# Nanobody variants against a cadherin domain of human Protocadherin Fat 4

The binder, a nanobody, covers a patch of β-strands near the beginning and end of a cadherin domain sequence from human Protocadherin Fat 4, together with the adjoining C-terminal loop.

Target sequence: LKSKYFTPVTKNVKVGTKLIRVTAIDDKDFGLNSEVEYFISNDNHLGKFKLDNDTGWISVASSLISDLNQNFFITVTAKDKGNPPLSSQATVHITVTEENYHTPEF

Starting binder: QWQLVESGGGLVQAGGSLRLSCTASGFTNPPFIMGWYRQTAGNEREWVAFILVNGYSEYADSVKGRFTISRDNAKNTVYLQMNSLKPEDTAVYYCAAYRLRGGFVYLDELAYWGQGTPVTVSS

Co-folded model of the target and the binder:
């Protein structure tokens, strides 16, 4: 199962801001309210974001002020404690936008 | 109210080109993600391409290298340039705009579809 997440972030975002949560709750293949660990398996962000291995939250780790219009990706692997362990992956694409951009909502 | 209107479809010989347009109205800002899908009779809609507000785009393998998606955010318009068309590209082409809820995960989260524009590629 492949999942892709896309989120904008403004270039003036405060360091520490939580952006998006990748969670295996939407992936019923894990079957339990069991412990799932999250790890980064591939990325191109050079330390600008960090992943909370327990919760799946991705947050800003350094300033993005010089990164307008850059696209960063983070491939996250979620793994349970089965034998053999079940795993799934998601890719998070983060797009740095101007400080005044807001995506339309309903 | 949000509305998507496609245009530019028609009949073209194999090897030819068409450019589809989709204008979005009712938005105060450009949608973060827009895309194109296509559907043949009796089949589910097939994803073709998407484009983010900054121009980043991805394509289905079947059209990569032949189709180009682009957008003009000032006009709230997305385009699909279709080159080297094949009879298997014959379909109704639909424009889509996505609402973000923490990310783009699945296509079933689409906010709006257009009415579609038919494309026929003759051999």
């Amino acid at each position: 199962l492949k999942s892709k997440y896309f989120t904008p972030v403004t270039k003036n975002v405060k360091v520490g801001t939580k952006l998006i949560r990748v969670t295996a709750i939407d992936d019923k293949d894990f079957g339990l309210n069991s412990e799932v660990e999250y790890f980064i398996s591939n990325d191109n962000h050079l330390g600008k974001f960090k992943l909370d291995n327990d919760t799946g939250w991705i947050s800003v780790a350094s300033s993005l002020i010089s990164d307008l219009n850059q696209n960063f990706f983070i491939t996250v692997t979620a793994k349970d404690k089965g034998n053999p362990p079940l795993s799934s992956q998601a890719t998070v694409h983060i797009t740095v936008t101007e400080e005044n951009y807001h995506t339309p909502e309903f | 109210q949000w509305q998507l209107v496609e245009s530019g479809g028609g009949l073209v010989q194999a090897g030819g080109s068409l450019r589809l347009s989709c204008t979005a109205s009712g938005f105060t800002n450009p949608p973060f993600i827009m895309g194109w899908y296509r559907q043949t009779a009796g089949n589910e809609r097939e994803w073709v391409a998407f484009i983010l507000v900054n121009g980043y785009s991805e394509y289905a393998d079947s059209v990569k290298g032949r189709f180009t998606i682009s957008r003009d955010n000032a006009k709230n318009t997305v385009y699909l340039q279709m080159n080297s068309l094949k009879p298997e590209d014959t379909a109704v082409y639909y424009c889509a705009a996505y609402r973000l809820r923490g990310g783009f995960v699945y296509l079933d989260e689409l906010a709006y579809w257009g009415q579609g524009t038919p494309v026929t590629v003759s051999s």

Numbering is sequential along each chain and follows no antibody scheme. Initially, binder F32, I33, F50 and L52 gather around target F6, while binder W2, F27, R99 and Y112 meet the target's tail at P104 or F106. All structures and binding effects are computed, not measured. Each variant is built on and compared with the reference, the best design so far.

## 1. Positions 33, 50, 102 and 103

Bearing I to W at position 33, F to S at 50, G to R at 102 and G to L at 103, the binder is predicted to bind far less strongly. No reliable pose emerges. Binder I33 and F50 both rest on target F6, so enlarging one and shrinking the other may spoil that fit, although the glycine replacements could also contribute.

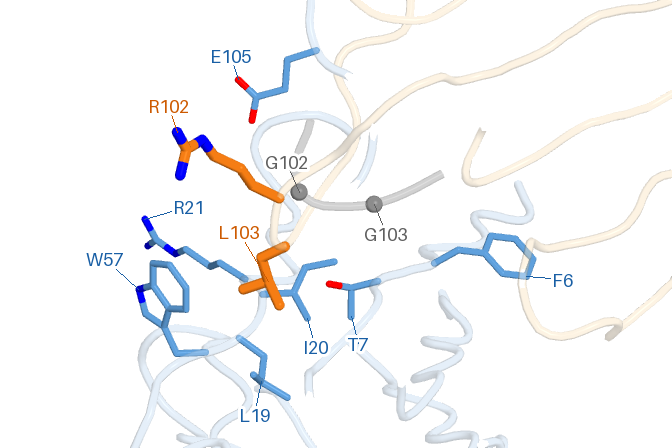
Binder G to R at 102 and G to L at 103, overlaid on the reference pose, with old residues gray, new ones orange and target residues, including F6 and I20, blue. These views use one predicted model apiece and draw its polar contacts as dashes; the discussion ignores those that don't recur across predictions.

## 2. Position 32

Modeled here is F to H at position 32, and it appears to impair binding severely. In the reference, binder F32 lies against target F6, T7, P8 and T95, whereas the variant cannot be placed with confidence. The smaller, more polar histidine probably suits this largely nonpolar patch poorly.

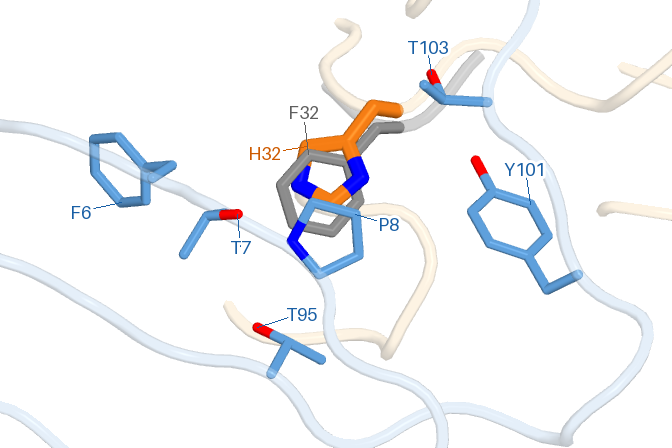
Binder F to H at 32, overlaid on the reference pose near target F6, P8 and T95.

## 3. Position 29

After N to R at position 29, the predicted interface is more stable, and this variant becomes the reference. Asparagine hydrogen-bonds to the backbone of target H102. Arginine instead bonds to the backbone of target N100, Y101 and T103 and lies along E99 and Y101. The pose shifts, bringing binder F32 against target Y101 at the cost of their backbone hydrogen bond and some tail contacts. Arginine's reach and multiple donors likely suit the loop's exposed carbonyls.

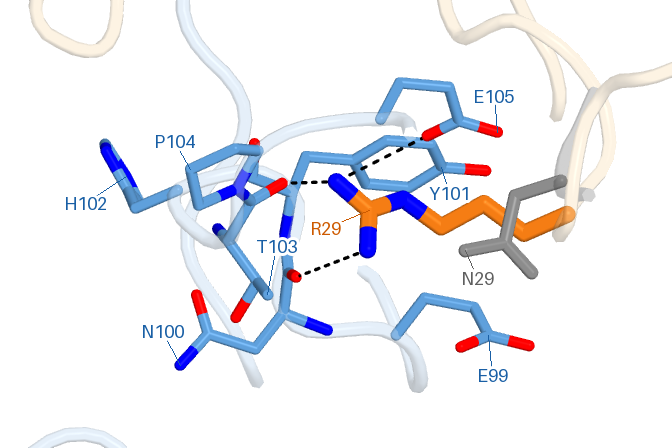
Binder N to R at 29 beside target residues E99 to E105.

## 4. Position 29

With R to I at position 29, the binder is expected to bind far less strongly. Its placement becomes uncertain. Isoleucine's side chain cannot donate hydrogen bonds, which suggests that the target loop needs the polar contact that both asparagine and arginine offer.

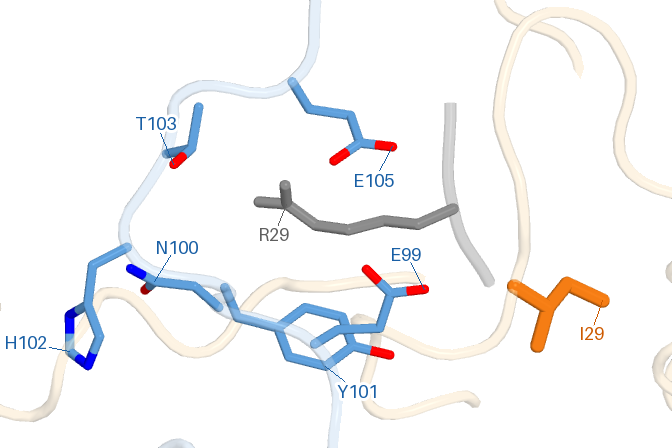
Binder R to I at 29, overlaid on the reference pose near target E99, N100 and Y101.

## 5. Positions 50, 100, 103 and 105

This model combines F to Y at position 50, L to R at 100, G to Y at 103 and V to S at 105, and binding appears greatly impaired. In the reference, binder F50 touches target F6, binder L100 covers target P8 and Y101, and the backbones of binder G103 and V105 bond to target T7 and F6. Added polarity may disrupt this arrangement, but there is no dependable pose and no single change can be blamed.

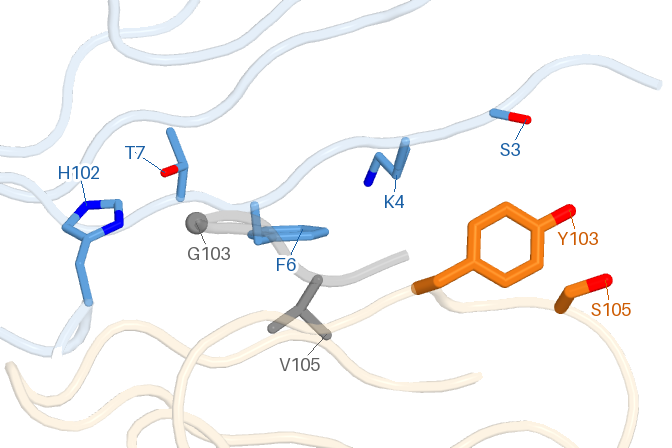
Binder G to Y at 103 and V to S at 105, overlaid on the reference pose near target F6 and T7.

## 6. Position 107

The modeled interface after L to F at position 107 is plausibly as stable as before, and the reference stays. Either hydrophobic side chain rests on target F6. New contacts from binder W2 and R29 to target E105 bring no evident benefit.

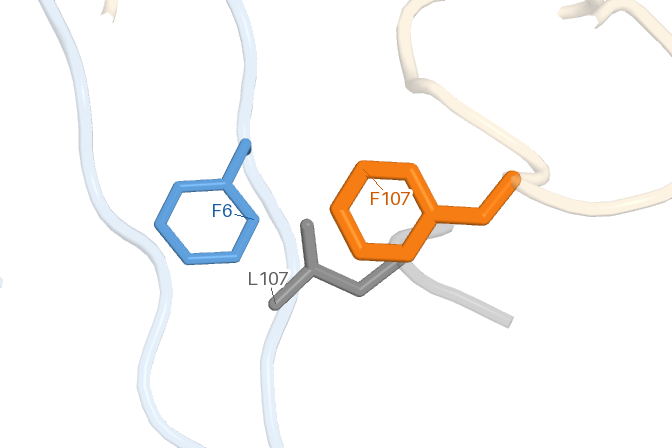
Binder L to F at 107 beside target F6, with the reference overlaid on the new pose.

## 7. Position 103

Bearing G to H at position 103, the binder has about the same predicted affinity, and the change is not kept. Glycine's backbone hydrogen bond to target T7 gives way to glancing contacts with target T7, I20 and H102, so that bond seems dispensable.

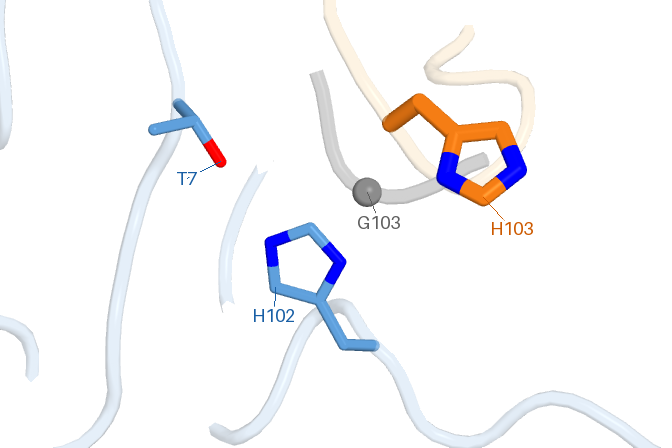
Binder G to H at 103 near target T7 and H102.

## 8. Positions 27 and 52

Modeled together, F to S at position 27 and L to H at 52 appear to impair binding. Serine nearly loses the contact that phenylalanine makes with target E105. Histidine stays on target F6 and adds a hydrogen bond to target T95. Lost packing or a polar ring beside target F6 may outweigh that bond.

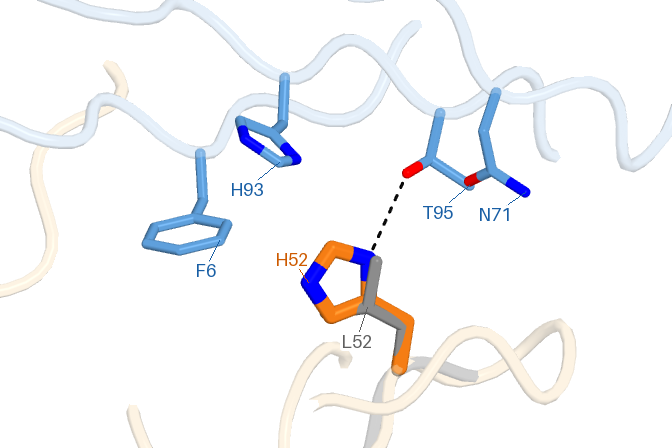
Binder L to H at 52 near target F6, N71 and T95.

## 9. Positions 104 and 110

After F to M at position 104 and L to P at 110, the computed interface is more stable, and both changes are carried forward. Methionine keeps contact with target Y5 and I20 but gives up T7, while neither residue at binder position 110 steadily touches the target. Binder F32 gains target T97, and binder L100 gains target H102. A flexible methionine or a proline-stiffened CDR3 could be responsible.

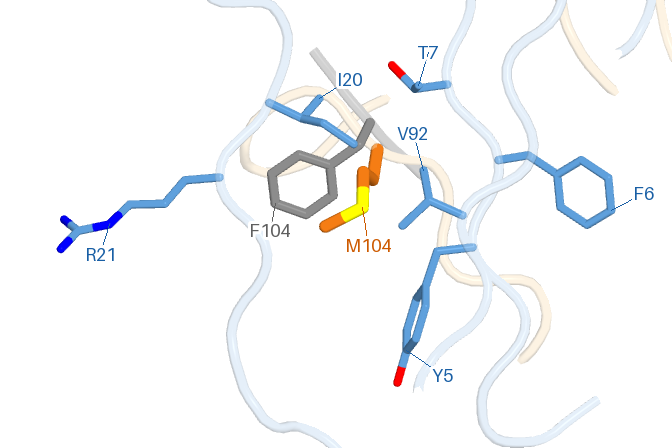
Binder F to M at 104 near target Y5, T7 and I20.

## 10. Positions 53, 54, 99 and 104

Carrying V to Y at position 53, N to L at 54, R to N at 99 and M to V at 104, the binder is predicted to bind much more weakly. The pose is unreliable. Leucine cannot reproduce the hydrogen bonds from binder N54 to target N71 and the backbone of N69, and valine may fall short of target Y5 and I20. Neither explanation is tested alone.

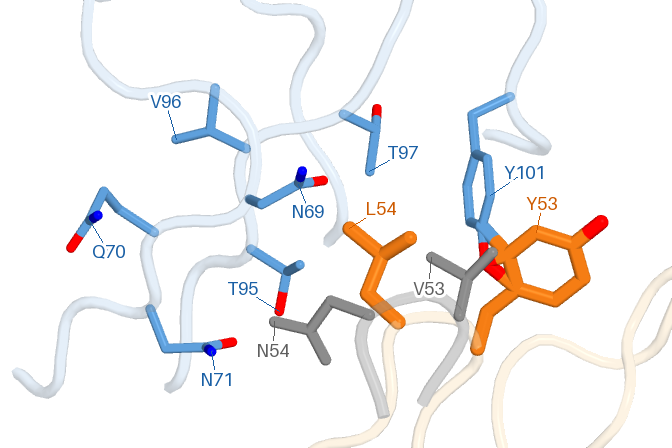
Binder V to Y at 53 and N to L at 54 near target N69, N71 and T97.

## 11. Positions 31 and 100

The changes modeled are P to A at position 31 and L to Y at 100, and they appear to weaken binding. Tyrosine meets target P8, Y101 and H102 just as leucine does, while alanine loses a faint contact with target Y101. Elsewhere, binder Y56 gains contacts, but binder F32 leaves target T97. The contacts give no clear cause.

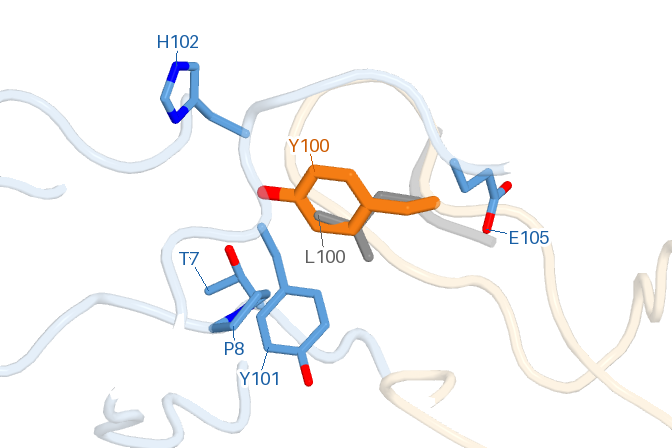
Binder L to Y at 100 near target P8, Y101 and H102.

## 12. Positions 33, 99, 106 and 107

Following I to M at position 33, R to K at 99, Y to K at 106 and L to V at 107, the predicted interface is more stable, making this the new reference. Binder M33 and V107 remain on target F6, binder K106 remains on target Y5, and binder K99 has no lasting contact. New packing joins binder Y56, M104 and V105 to target N71, V92 and F6, respectively. The set may let the binder settle closer to the strands, though no change earns individual credit.

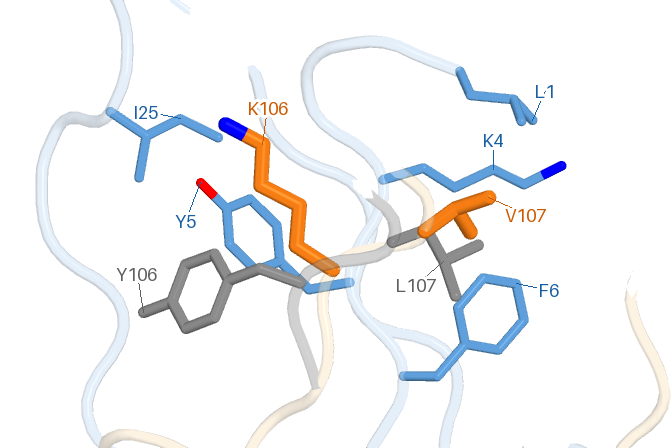
Binder Y to K at 106 and L to V at 107 near target L1, Y5 and F6.

## 13. Position 32

Bearing F to R at position 32, the binder is expected to bind far less strongly. Phenylalanine now spans target F6, T7, P8, T95, T97 and Y101, and arginine yields no trustworthy pose. Burying a charge in place of the nonpolar ring is probably costly.

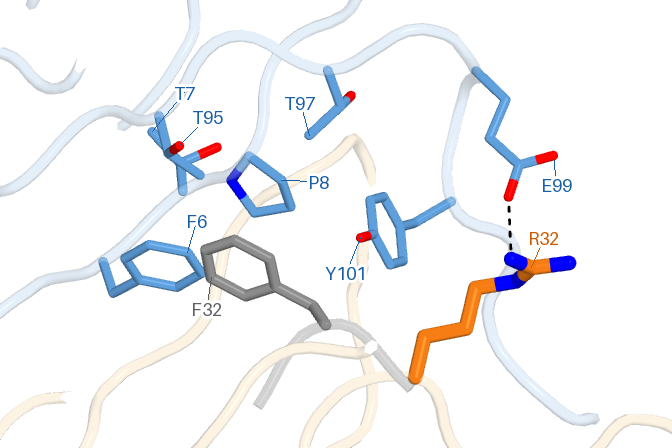
Binder F to R at 32, overlaid on the reference pose near target F6, P8 and Y101.

## 14. Positions 53 and 104

Modeled in this case are V to I at position 53 and M to Y at 104, which appear to leave binding essentially unaffected and are not kept. Isoleucine, like valine, only grazes target T97 and Y101. Tyrosine loses target V92 but still covers Y5 and I20, which may suffice.

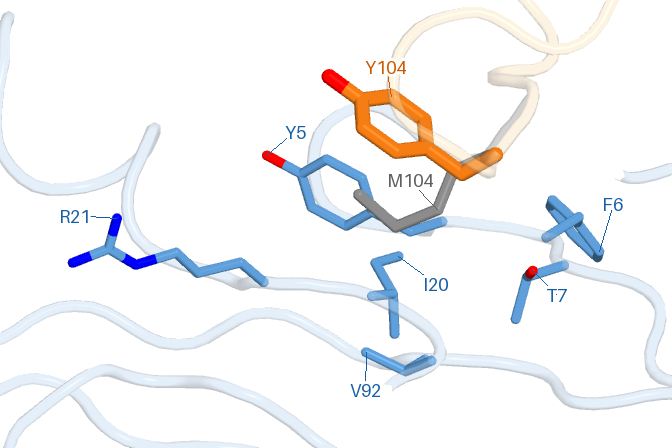
Binder M to Y at 104 near target Y5, I20 and V92.

## 15. Positions 31 and 32

The modeled interface after P to M at position 31 and F to M at 32 is plausibly less stable. Binder position 31 still only brushes target Y101, while binder M32 retains just target P8 and Y101. Methionine seems to fill the ring's site incompletely, although losing the rigid proline may also matter.

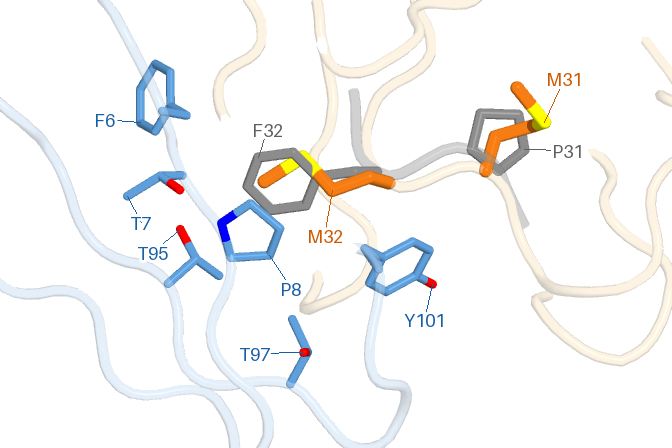
Binder P to M at 31 and F to M at 32 near target F6, P8 and Y101.

## 16. Positions 29, 30, 104 and 105

With R to L at position 29, P to M at 30, M to V at 104 and V to F at 105, predicted binding is far weaker. No convincing pose is found. In the reference, binder R29 and P30 hydrogen-bond to the target loop, while binder M104 and V105 sit on the strands. The loss resembles that with isoleucine at 29, but any of these changes could contribute.

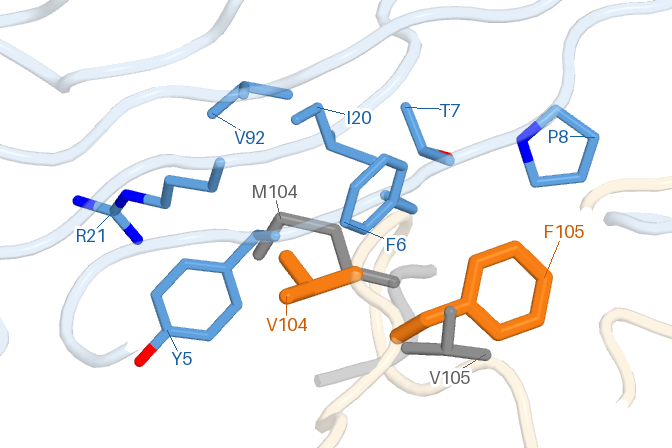
Binder M to V at 104 and V to F at 105, overlaid on the reference pose near target Y5, F6 and I20.

## What the predictions favor

Variant 12 is the best design, with predicted binding far better than that of the start. It combines the changes from variants 3, 9 and 12.

Final binder: QWQLVESGGGLVQAGGSLRLSCTASGFTRPPFMMGWYRQTAGNEREWVAFILVNGYSEYADSVKGRFTISRDNAKNTVYLQMNSLKPEDTAVYYCAAYKLRGGMVKVDEPAYWGQGTPVTVSS

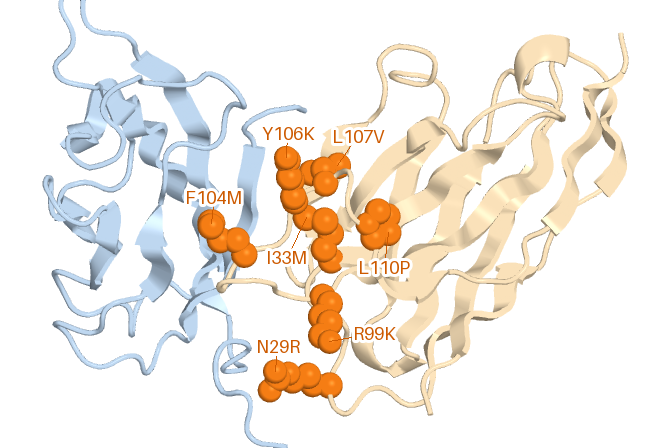
The final complex, with the target pale blue, the binder pale orange and side chains that differ from the start as orange spheres.

The clearest predicted preferences lie in the binder's CDR1: phenylalanine at 32 to bridge target F6, P8 and Y101, and a long hydrogen-bond donor, arginine, at 29 for the target loop's backbone.

On evidence mostly from combined changes, the predictions also favor hydrophobic binder residues at 33, 50, 52, 105 and 107 around target F6, leucine at 100 on target P8, and asparagine at 54 beside target N69 and N71. Binder position 104 accepts methionine or an aromatic ring against target Y5 and I20. Extra bulk at binder position 103 or 107 is tolerated without gain.

The changes to avoid in the binder are polar or charged residues at 32, aliphatic residues at 29, and simultaneous large shifts in size or polarity at several contact positions.